The nanobody covered a surface built from a helical stretch rich in aromatic residues, an adjoining strand with exposed backbone, and the loops at either end of that strand. This surface belonged to a DUF192 domain-containing protein from unclassified Chloroflexota. All structures and effects on binding described here came from computational prediction, and none was measured at the bench.

Target sequence: MAGHPLAIRNTTRDTTVAGRVTSARNFWTSFRGLMGRASIDPDEGLWMPGVTSIHMFFMRFPIDCAFLGSEAPDGTRPVIAVRHRLPPWIGLVWTVRGARGVLELAPGTLERSGTQVGDRLAFVDARRSGE

Starting nanobody: QVQLQESGGGLVQAGGSLRLSCAASGRTFGLFEMGWFRQAPGKEREFVATVSWFGIITVYADFVKGRFTLSRDNAKNMVYLQMNSLKPEDTAVYYCGAGGGHTIATYPEGYDYWGQGTQVTVSS

The two are predicted to dock like this:
């Protein structure tokens, strides 16, 4: 109930981006993120509020990521930038202007959901997204 | 559990310099991304500069690049912000924040712990 199981919908494309998204909420969630894991499930994601840059040091697998802007009154956020299959260890995204956070996803997720710069994403209760 | 204490603020004339310090207590200092934010009266807390926990990646707000230098000393659990060529618009309370992970945060919601703040006043 505390919002931990979120889903991300692409309202521009009417697709589900990821059905099981966790928001980083404290030092250990922020520090650990996806570091130390061997993989990420295809429907899994991590929302990192306040983040405008990514470094892949200590990461063990590639990720897709979407940098999102400010939340609009309708609750959606614009996609500011995307990166497909950002490689472990060497991947680096310098500060993304306009970003208010980053959504980290399984590799291939952005392609499968059709998500592109300029699309609008909504954060919804995971139960509702299954319809 | 981390406690942060800023120091080094004060009154300085335009064009002058100050060095802010942030002392961290706690066992995990070397695991934190450490950032500086500032807040002028009636405004939201604004990003100034941040440095990754391993010390190599440093990001500055556009308005302060070239004038401020951020450094960290993990042996002393200290973060320093050297502020040069200060302007009256730099007047604010400066806050040290601590966060973590493989990411770099330039907004306050990316930081989990905050200090009490230190006042910087730049007279014209």
């Amino acid at each position: 109930m505390a919002g931990h199981p979120l889903a991300i919908r692409n309202t521009t494309r009417d697709t589900t981006v990821a059905g099981r998204v966790t928001s980083a909420r404290n030092f250990w969630t922020s520090f650990r993120g996806l570091m130390g894991r061997a993989s990420i499930d295809p429907d899994e994601g991590l929302w990192m509020p306040g983040v405008t840059s990514i470094h892949m040091f200590f990461m063990r697998f590639p990720i897709d990521c979407a940098f999102l802007g400010s939340e609009a009154p309708d609750g959606t956020r614009p996609v500011i930038a995307v990166r497909h299959r950002l490689p472990p260890w060497i991947g680096l995204v310098w500060t993304v202007r306009g970003a208010r956070g980053v959504l980290e996803l399984a590799p291939g997720t952005l392609e499968r959901s059709g998500t592109q710069v300029g699309d609008r994403l909504a954060f919804v209760d995971a139960r509702r997204s299954g319809e | 559990q981390v406690q942060l204490q800023e120091s080094g603020g004060g009154l300085v004339q335009a064009g002058g310099s100050l060095r802010l310090s942030c002392a961290a207590s706690g066992r995990t200092f070397g695991l934190f991304e450490m950032g500086w934010f500032r807040q002028a009266p009636g405004k939201e807390r604004e990003f100034v500069a941040t440095v990754s926990w391993f010390g190599i990646i440093t990001v500055y707000a556009d308005f302060v690049k070239g004038r401020f230098t951020l450094s960290r000393d993990n042996a002393k659990n200290m973060v320093y912000l050297q502020m040069n060529s200060l302007k009256p618009e730099d007047t604010a309370v400066y806050y040290c924040g601590a966060g973590g992970g493989h990411t770099i945060a330039t907004y306050p919601e990316g930081y989990d712990y905050w200090g009490q703040g230190t006042q910087v006043t730049v007279s014209s």

Residues are numbered sequentially along each chain, without an antibody numbering scheme. In the starting model, binder CDR3 residues 102 to 107 ran along target G50 to H55, forming backbone hydrogen bonds. CDR1 rested on target F27 and F31, and CDR2 on target H55, F57 and F58. Each round mutated the current lead, initially this starting design, and was compared with it.

Round 1, L31I/Y107Q, gave a large predicted loss. Binder L31 had rested against target F27 and F31, while Y107 had lain across target G50, T52 and R100. The variant could not be placed reliably. Glutamine lacks the broad ring that suits an arginine neighbour, but the altered branching at position 31 could also have contributed.

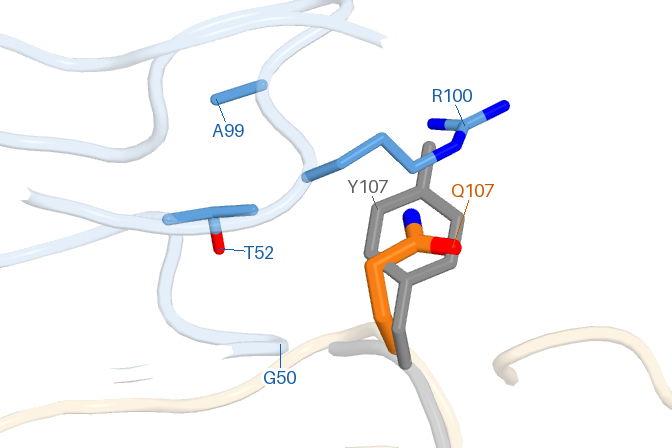
Y107Q beside target G50, T52, A99 and R100, with the old side chain gray, the new one orange and target residues blue. The close-ups each come from a single predicted structure, whose polar contacts are dashed; only those that persist from model to model count as bonds in the text.

In round 2, Y107F/D112S left predicted binding essentially unchanged. Phenylalanine still covered target G50, T52 and R100, although the backbone hydrogen bond to G50 disappeared. Serine only grazed target N26 and F27, where D112 had made close contact and bonded to the F27 backbone. The tyrosine hydroxyl therefore seemed dispensable, and the starting design remained the lead.

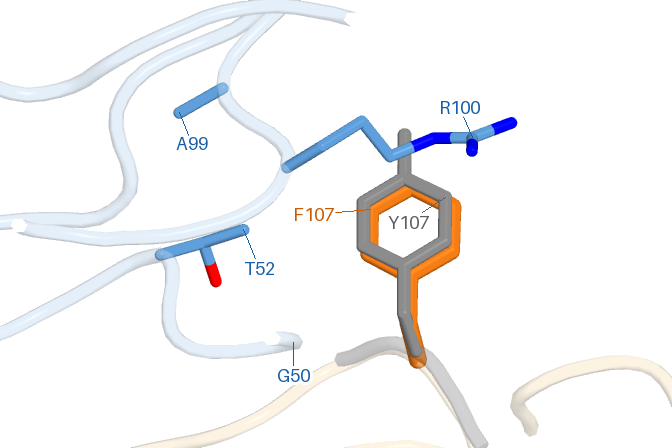
Y107F with target G50, T52, A99 and R100.

G99N/H102S, in round 3, was predicted to weaken binding. Binder position 99 hardly reached target F27 with either residue. Serine at 102 kept the backbone bonds to target H55 but gave up histidine's contact with target M35 and M59 and its hydrogen bond to target E104. The shortened side chain was the likelier cause.

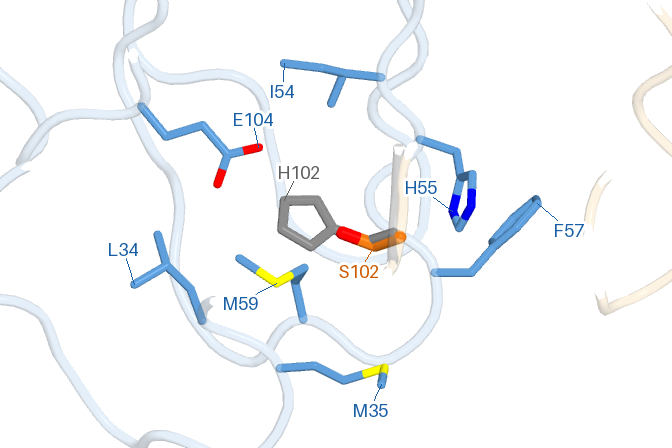
H102S among target L34, M35, H55, M59 and E104.

Predicted binding was sharply reduced by I104L/Y107G in round 4. Binder I104 had paired its backbone with target T52 and S53, and no dependable complex emerged for the variant. Leucine lacks the beta branching that favours an extended strand, while glycine removed the ring at 107 and added flexibility. Either could have unsettled the loop.

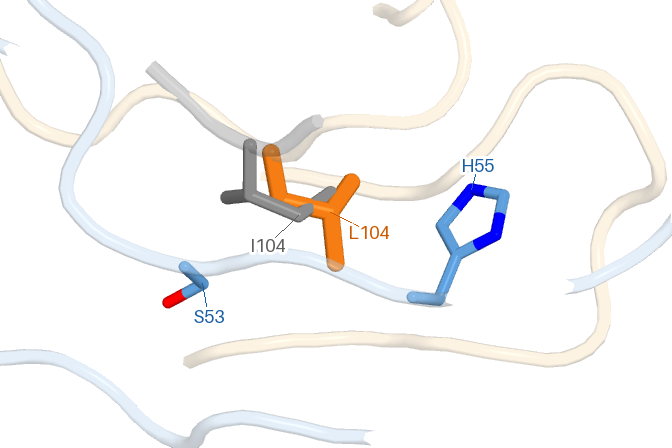
I104L next to target S53 and H55.

Round 5 tested T103V/I104L/Y107G, with a large predicted loss. Binder T103 had sat against target M48 and V51, plausible partners for a valine. The binding mode was again uncertain, so valine did not rescue the other two mutations, and its own effect stayed unknown.

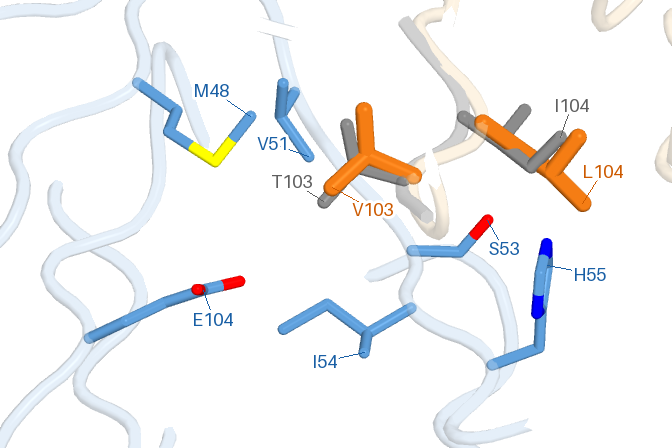
T103V and I104L near target M48, V51, S53 and H55.

V59Y/T106N was predicted to impair binding severely in round 6. Binder V59 had only brushed target T95, whereas T106 had hydrogen-bonded to target G50 and T52. The model found no convincing placement. Asparagine might have mismatched the threonine's bonding geometry, or tyrosine might have crowded the edge of the interface.

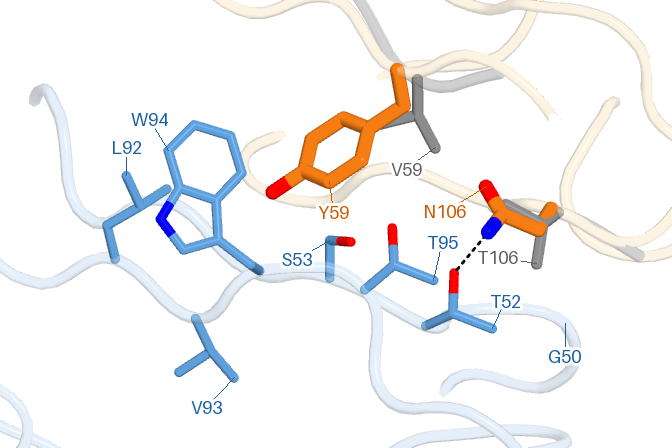
T106N and V59Y with target G50, T52, W94 and T95.

Round 7 introduced E109D/D112H, a predicted gain that became the current lead. The shorter aspartate stayed against target P49 but lost glutamate's salt bridge to target R100. Histidine kept contact with target N26 and F27 and traded the F27 backbone bond for contact and a hydrogen bond with target S30. Its ring may have suited the helical patch, though neither mutation was tested alone.

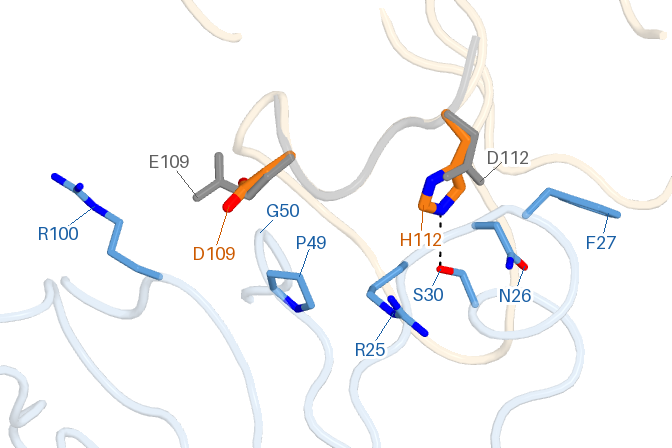
D112H and E109D with target N26, F27, S30, P49 and R100.

With G100P/Y107K, round 8 produced a large predicted loss. Binder G100 had lain just within reach of target S30 and F31, and Y107 in the current lead also hydrogen-bonded to target R100. The variant had no trustworthy arrangement. Lysine would put a positive charge beside that arginine, and proline could have forced the loop out of shape.

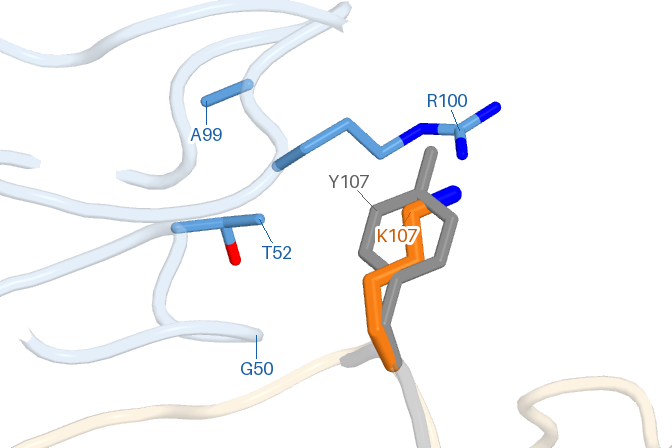
Y107K near target G50, T52, A99 and R100.

In round 9, G99L/Y107N was predicted to weaken binding greatly. Leucine added bulk where glycine had scarcely met target F27, and asparagine offered little surface to cover target G50, T52 and R100. New contacts could not be read with confidence. Every non-aromatic replacement at 107 had now accompanied a large predicted loss, though always alongside another mutation.

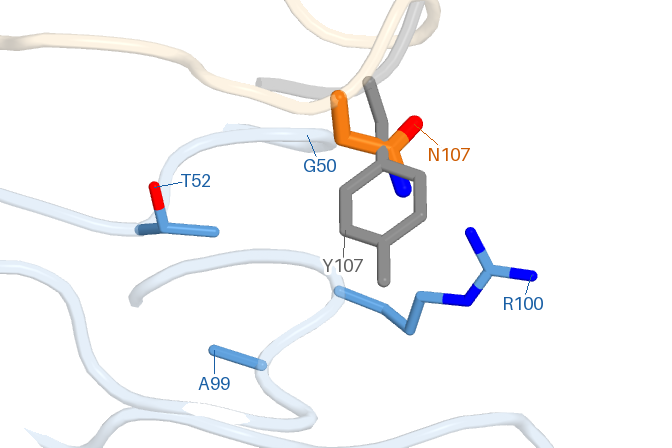
Y107N beside target G50, T52, A99 and R100.

Round 10, G101M/Y107W, left predicted binding about the same. Methionine reached target F31 and M35 and added a backbone bond to F31. Tryptophan stayed on target G50 and R100, left T52, and hydrogen-bonded to the target A99 backbone instead of R100. Meanwhile binder L31 lost target F27, and H112 lost both N26 and F27, perhaps cancelling the additions. The pair was not kept.

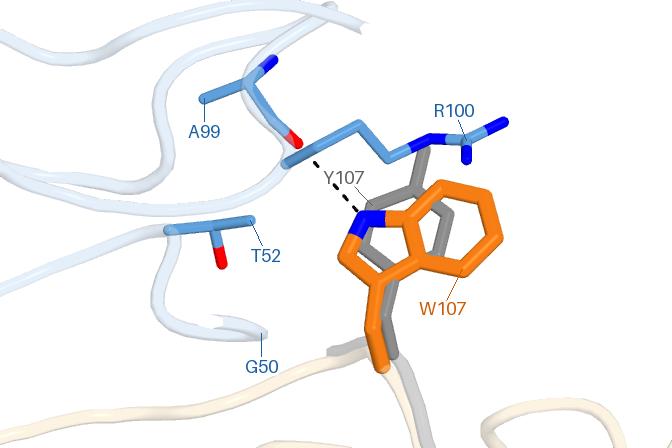
Y107W with target G50, T52, A99 and R100.

A large predicted loss followed F32V/D109L in round 11. Valine still touched target F27 and also reached F31, while leucine remained on target P49. Elsewhere, binder L31 left F27, CDR2 contacts shifted, and binder H102 lost a backbone bond to target H55. These modest changes did not explain the size of the drop.

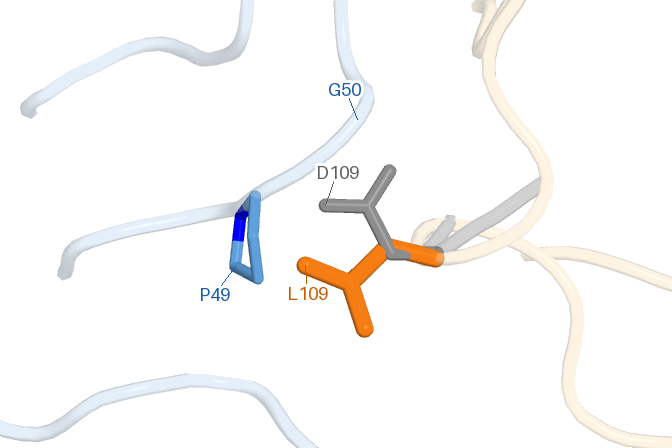
D109L next to target P49 and G50.

Round 12 combined I104D/D109N, and predicted binding was heavily reduced. Binder I104 had rested on target S53 and D109 on target P49, but the variant's position was unresolved. Aspartate favours strands poorly and is costly to bury, making it a plausible cause, although removing the charge at 109 might also have mattered.

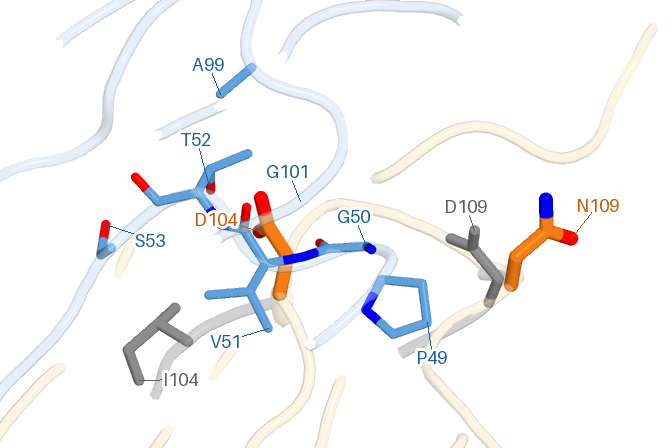
I104D and D109N, overlaid on the current lead's pose, near target P49, G50, T52 and S53.

I104Q/D109V was predicted to impair binding in round 13. Glutamine preserved the backbone pairing with target T52 and S53 but lost isoleucine's side-chain contact with S53. Valine stayed on target P49, and binder L31 slipped off target F27. Backbone pairing alone may have been insufficient at 104, though the lost aspartate was an alternative explanation.

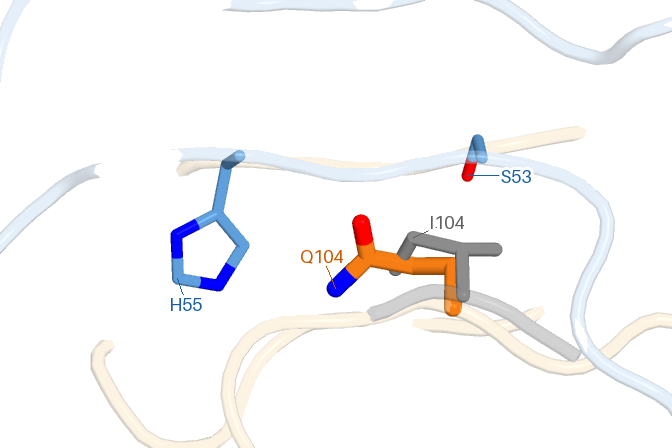
I104Q beside target S53 and H55.

For T106S/Y113V in round 14, predicted binding was reduced. Serine reproduced threonine's bonds to target G50 and T52, and valine still met target F27. Elsewhere, binder I104 gained a bond to T52, but L31 left F27, and H102 and Y107 lost bonds to target H55 and R100, respectively. The smaller side chains may have supported the loop less well.

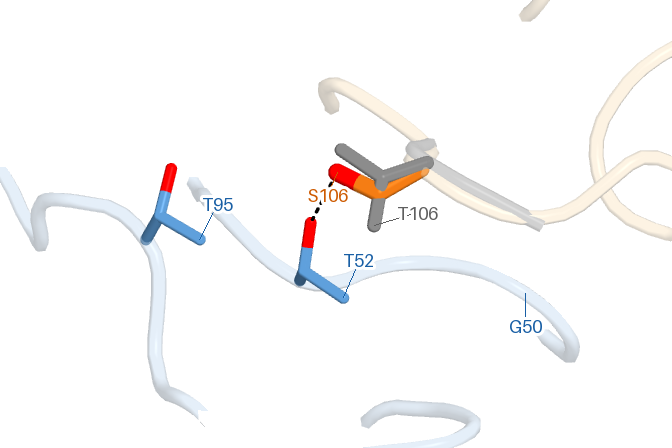
T106S with target G50, T52 and T95.

Round 15, W53S/G101M/Y107W, was predicted to improve binding and became the current lead. M101 and W107 made the same contacts as in round 10, which differed only in retaining binder W53. That comparison credited W53S in this background, even though serine abandoned target F31 and F58 and only skimmed H55. Binder F54 moved from target H55 to F58, and I56 reached target F57. Removing the tryptophan may have made room for methionine, which also contacted F31.

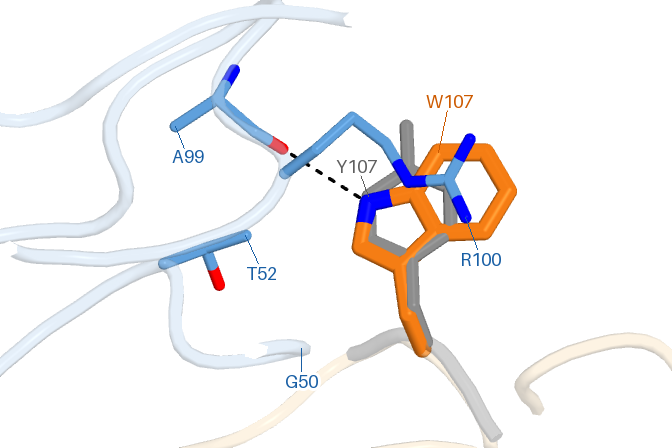
Y107W near target G50, T52, A99 and R100.

Predicted binding was effectively unchanged by G100D/Y113F in round 16. Aspartate gained a hydrogen bond to target S30 and contact with target M48, and phenylalanine stayed on target F27, but binder L31 lost target F31. The cost of desolvating aspartate may have offset its new bond. The lead was retained.

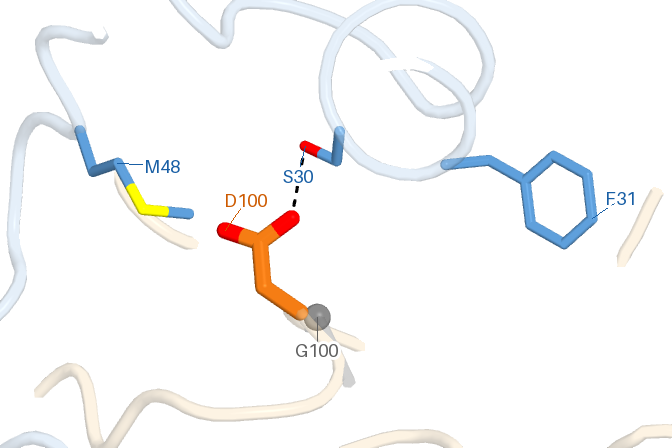
G100D among target S30, F31 and M48.

Round 17 brought a predicted gain from F32Y/F54N, and both were kept. Tyrosine held target F27 but released F31, while asparagine left target F58 and only grazed F57. Binder M101 now reached F58, H102 met target I54, and L31 regained F27, although H112 lost its bond to target S30. A smaller CDR2 residue may again have let CDR3 settle, but the two mutations were not separated.

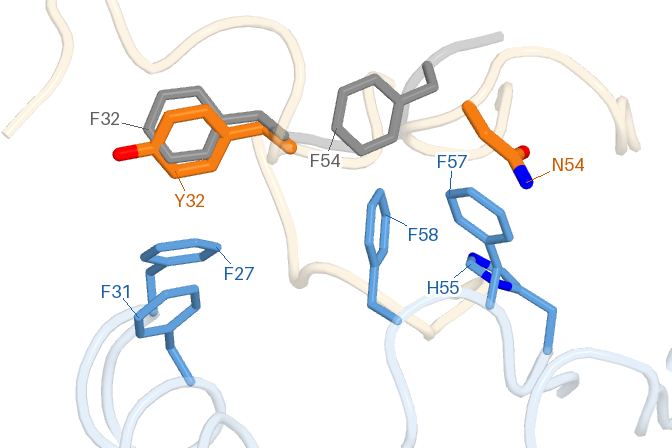
F32Y and F54N with target F27, F31, H55, F57 and F58.

This variant was the best overall, carrying F32Y/W53S/F54N/G101M/Y107W/E109D/D112H. It had a confidently modelled interface and a large predicted gain over the start.

Final nanobody: QVQLQESGGGLVQAGGSLRLSCAASGRTFGLYEMGWFRQAPGKEREFVATVSSNGIITVYADFVKGRFTLSRDNAKNMVYLQMNSLKPEDTAVYYCGAGGMHTIATWPDGYHYWGQGTQVTVSS

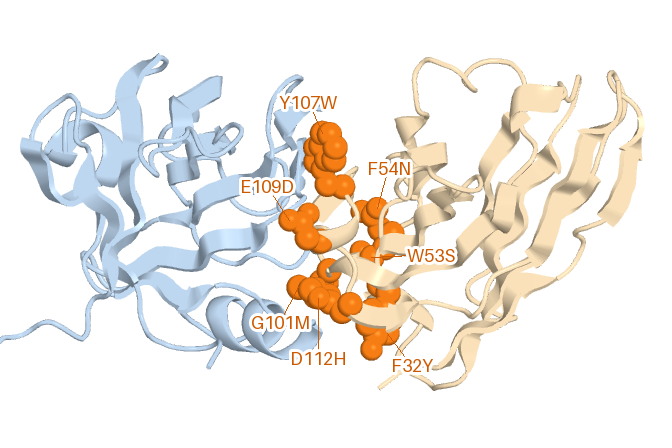
The whole final complex, with the target pale blue, the binder pale orange and side chains that differ from the start as orange spheres.

The predictions favoured a CDR3 whose backbone paired with target G50, T52, S53 and H55. Along it, they favoured histidine at binder 102 to reach target E104, the original isoleucine at 104 and threonine at 106, and an aromatic ring at 107 against target G50 and R100. Methionine at binder 101 covered target F31, M35 and F58, with a predicted gain once binder W53 was shortened. Target F27 was enclosed by binder L31, Y32, H112 and Y113, suggesting a preference for rings and nonpolar bulk there. Aspartate at binder 109 sat by target P49 and bonded to the G50 backbone without needing a salt bridge to R100.

The predictions argued against non-aromatic residues at binder 107, serine at 102, replacements of I104 or T106, and uncharged residues at 109, although each of these lessons came from combined mutations. Once methionine occupied 101, they favoured small polar side chains over bulky aromatics at binder 53 and, less certainly, at 54.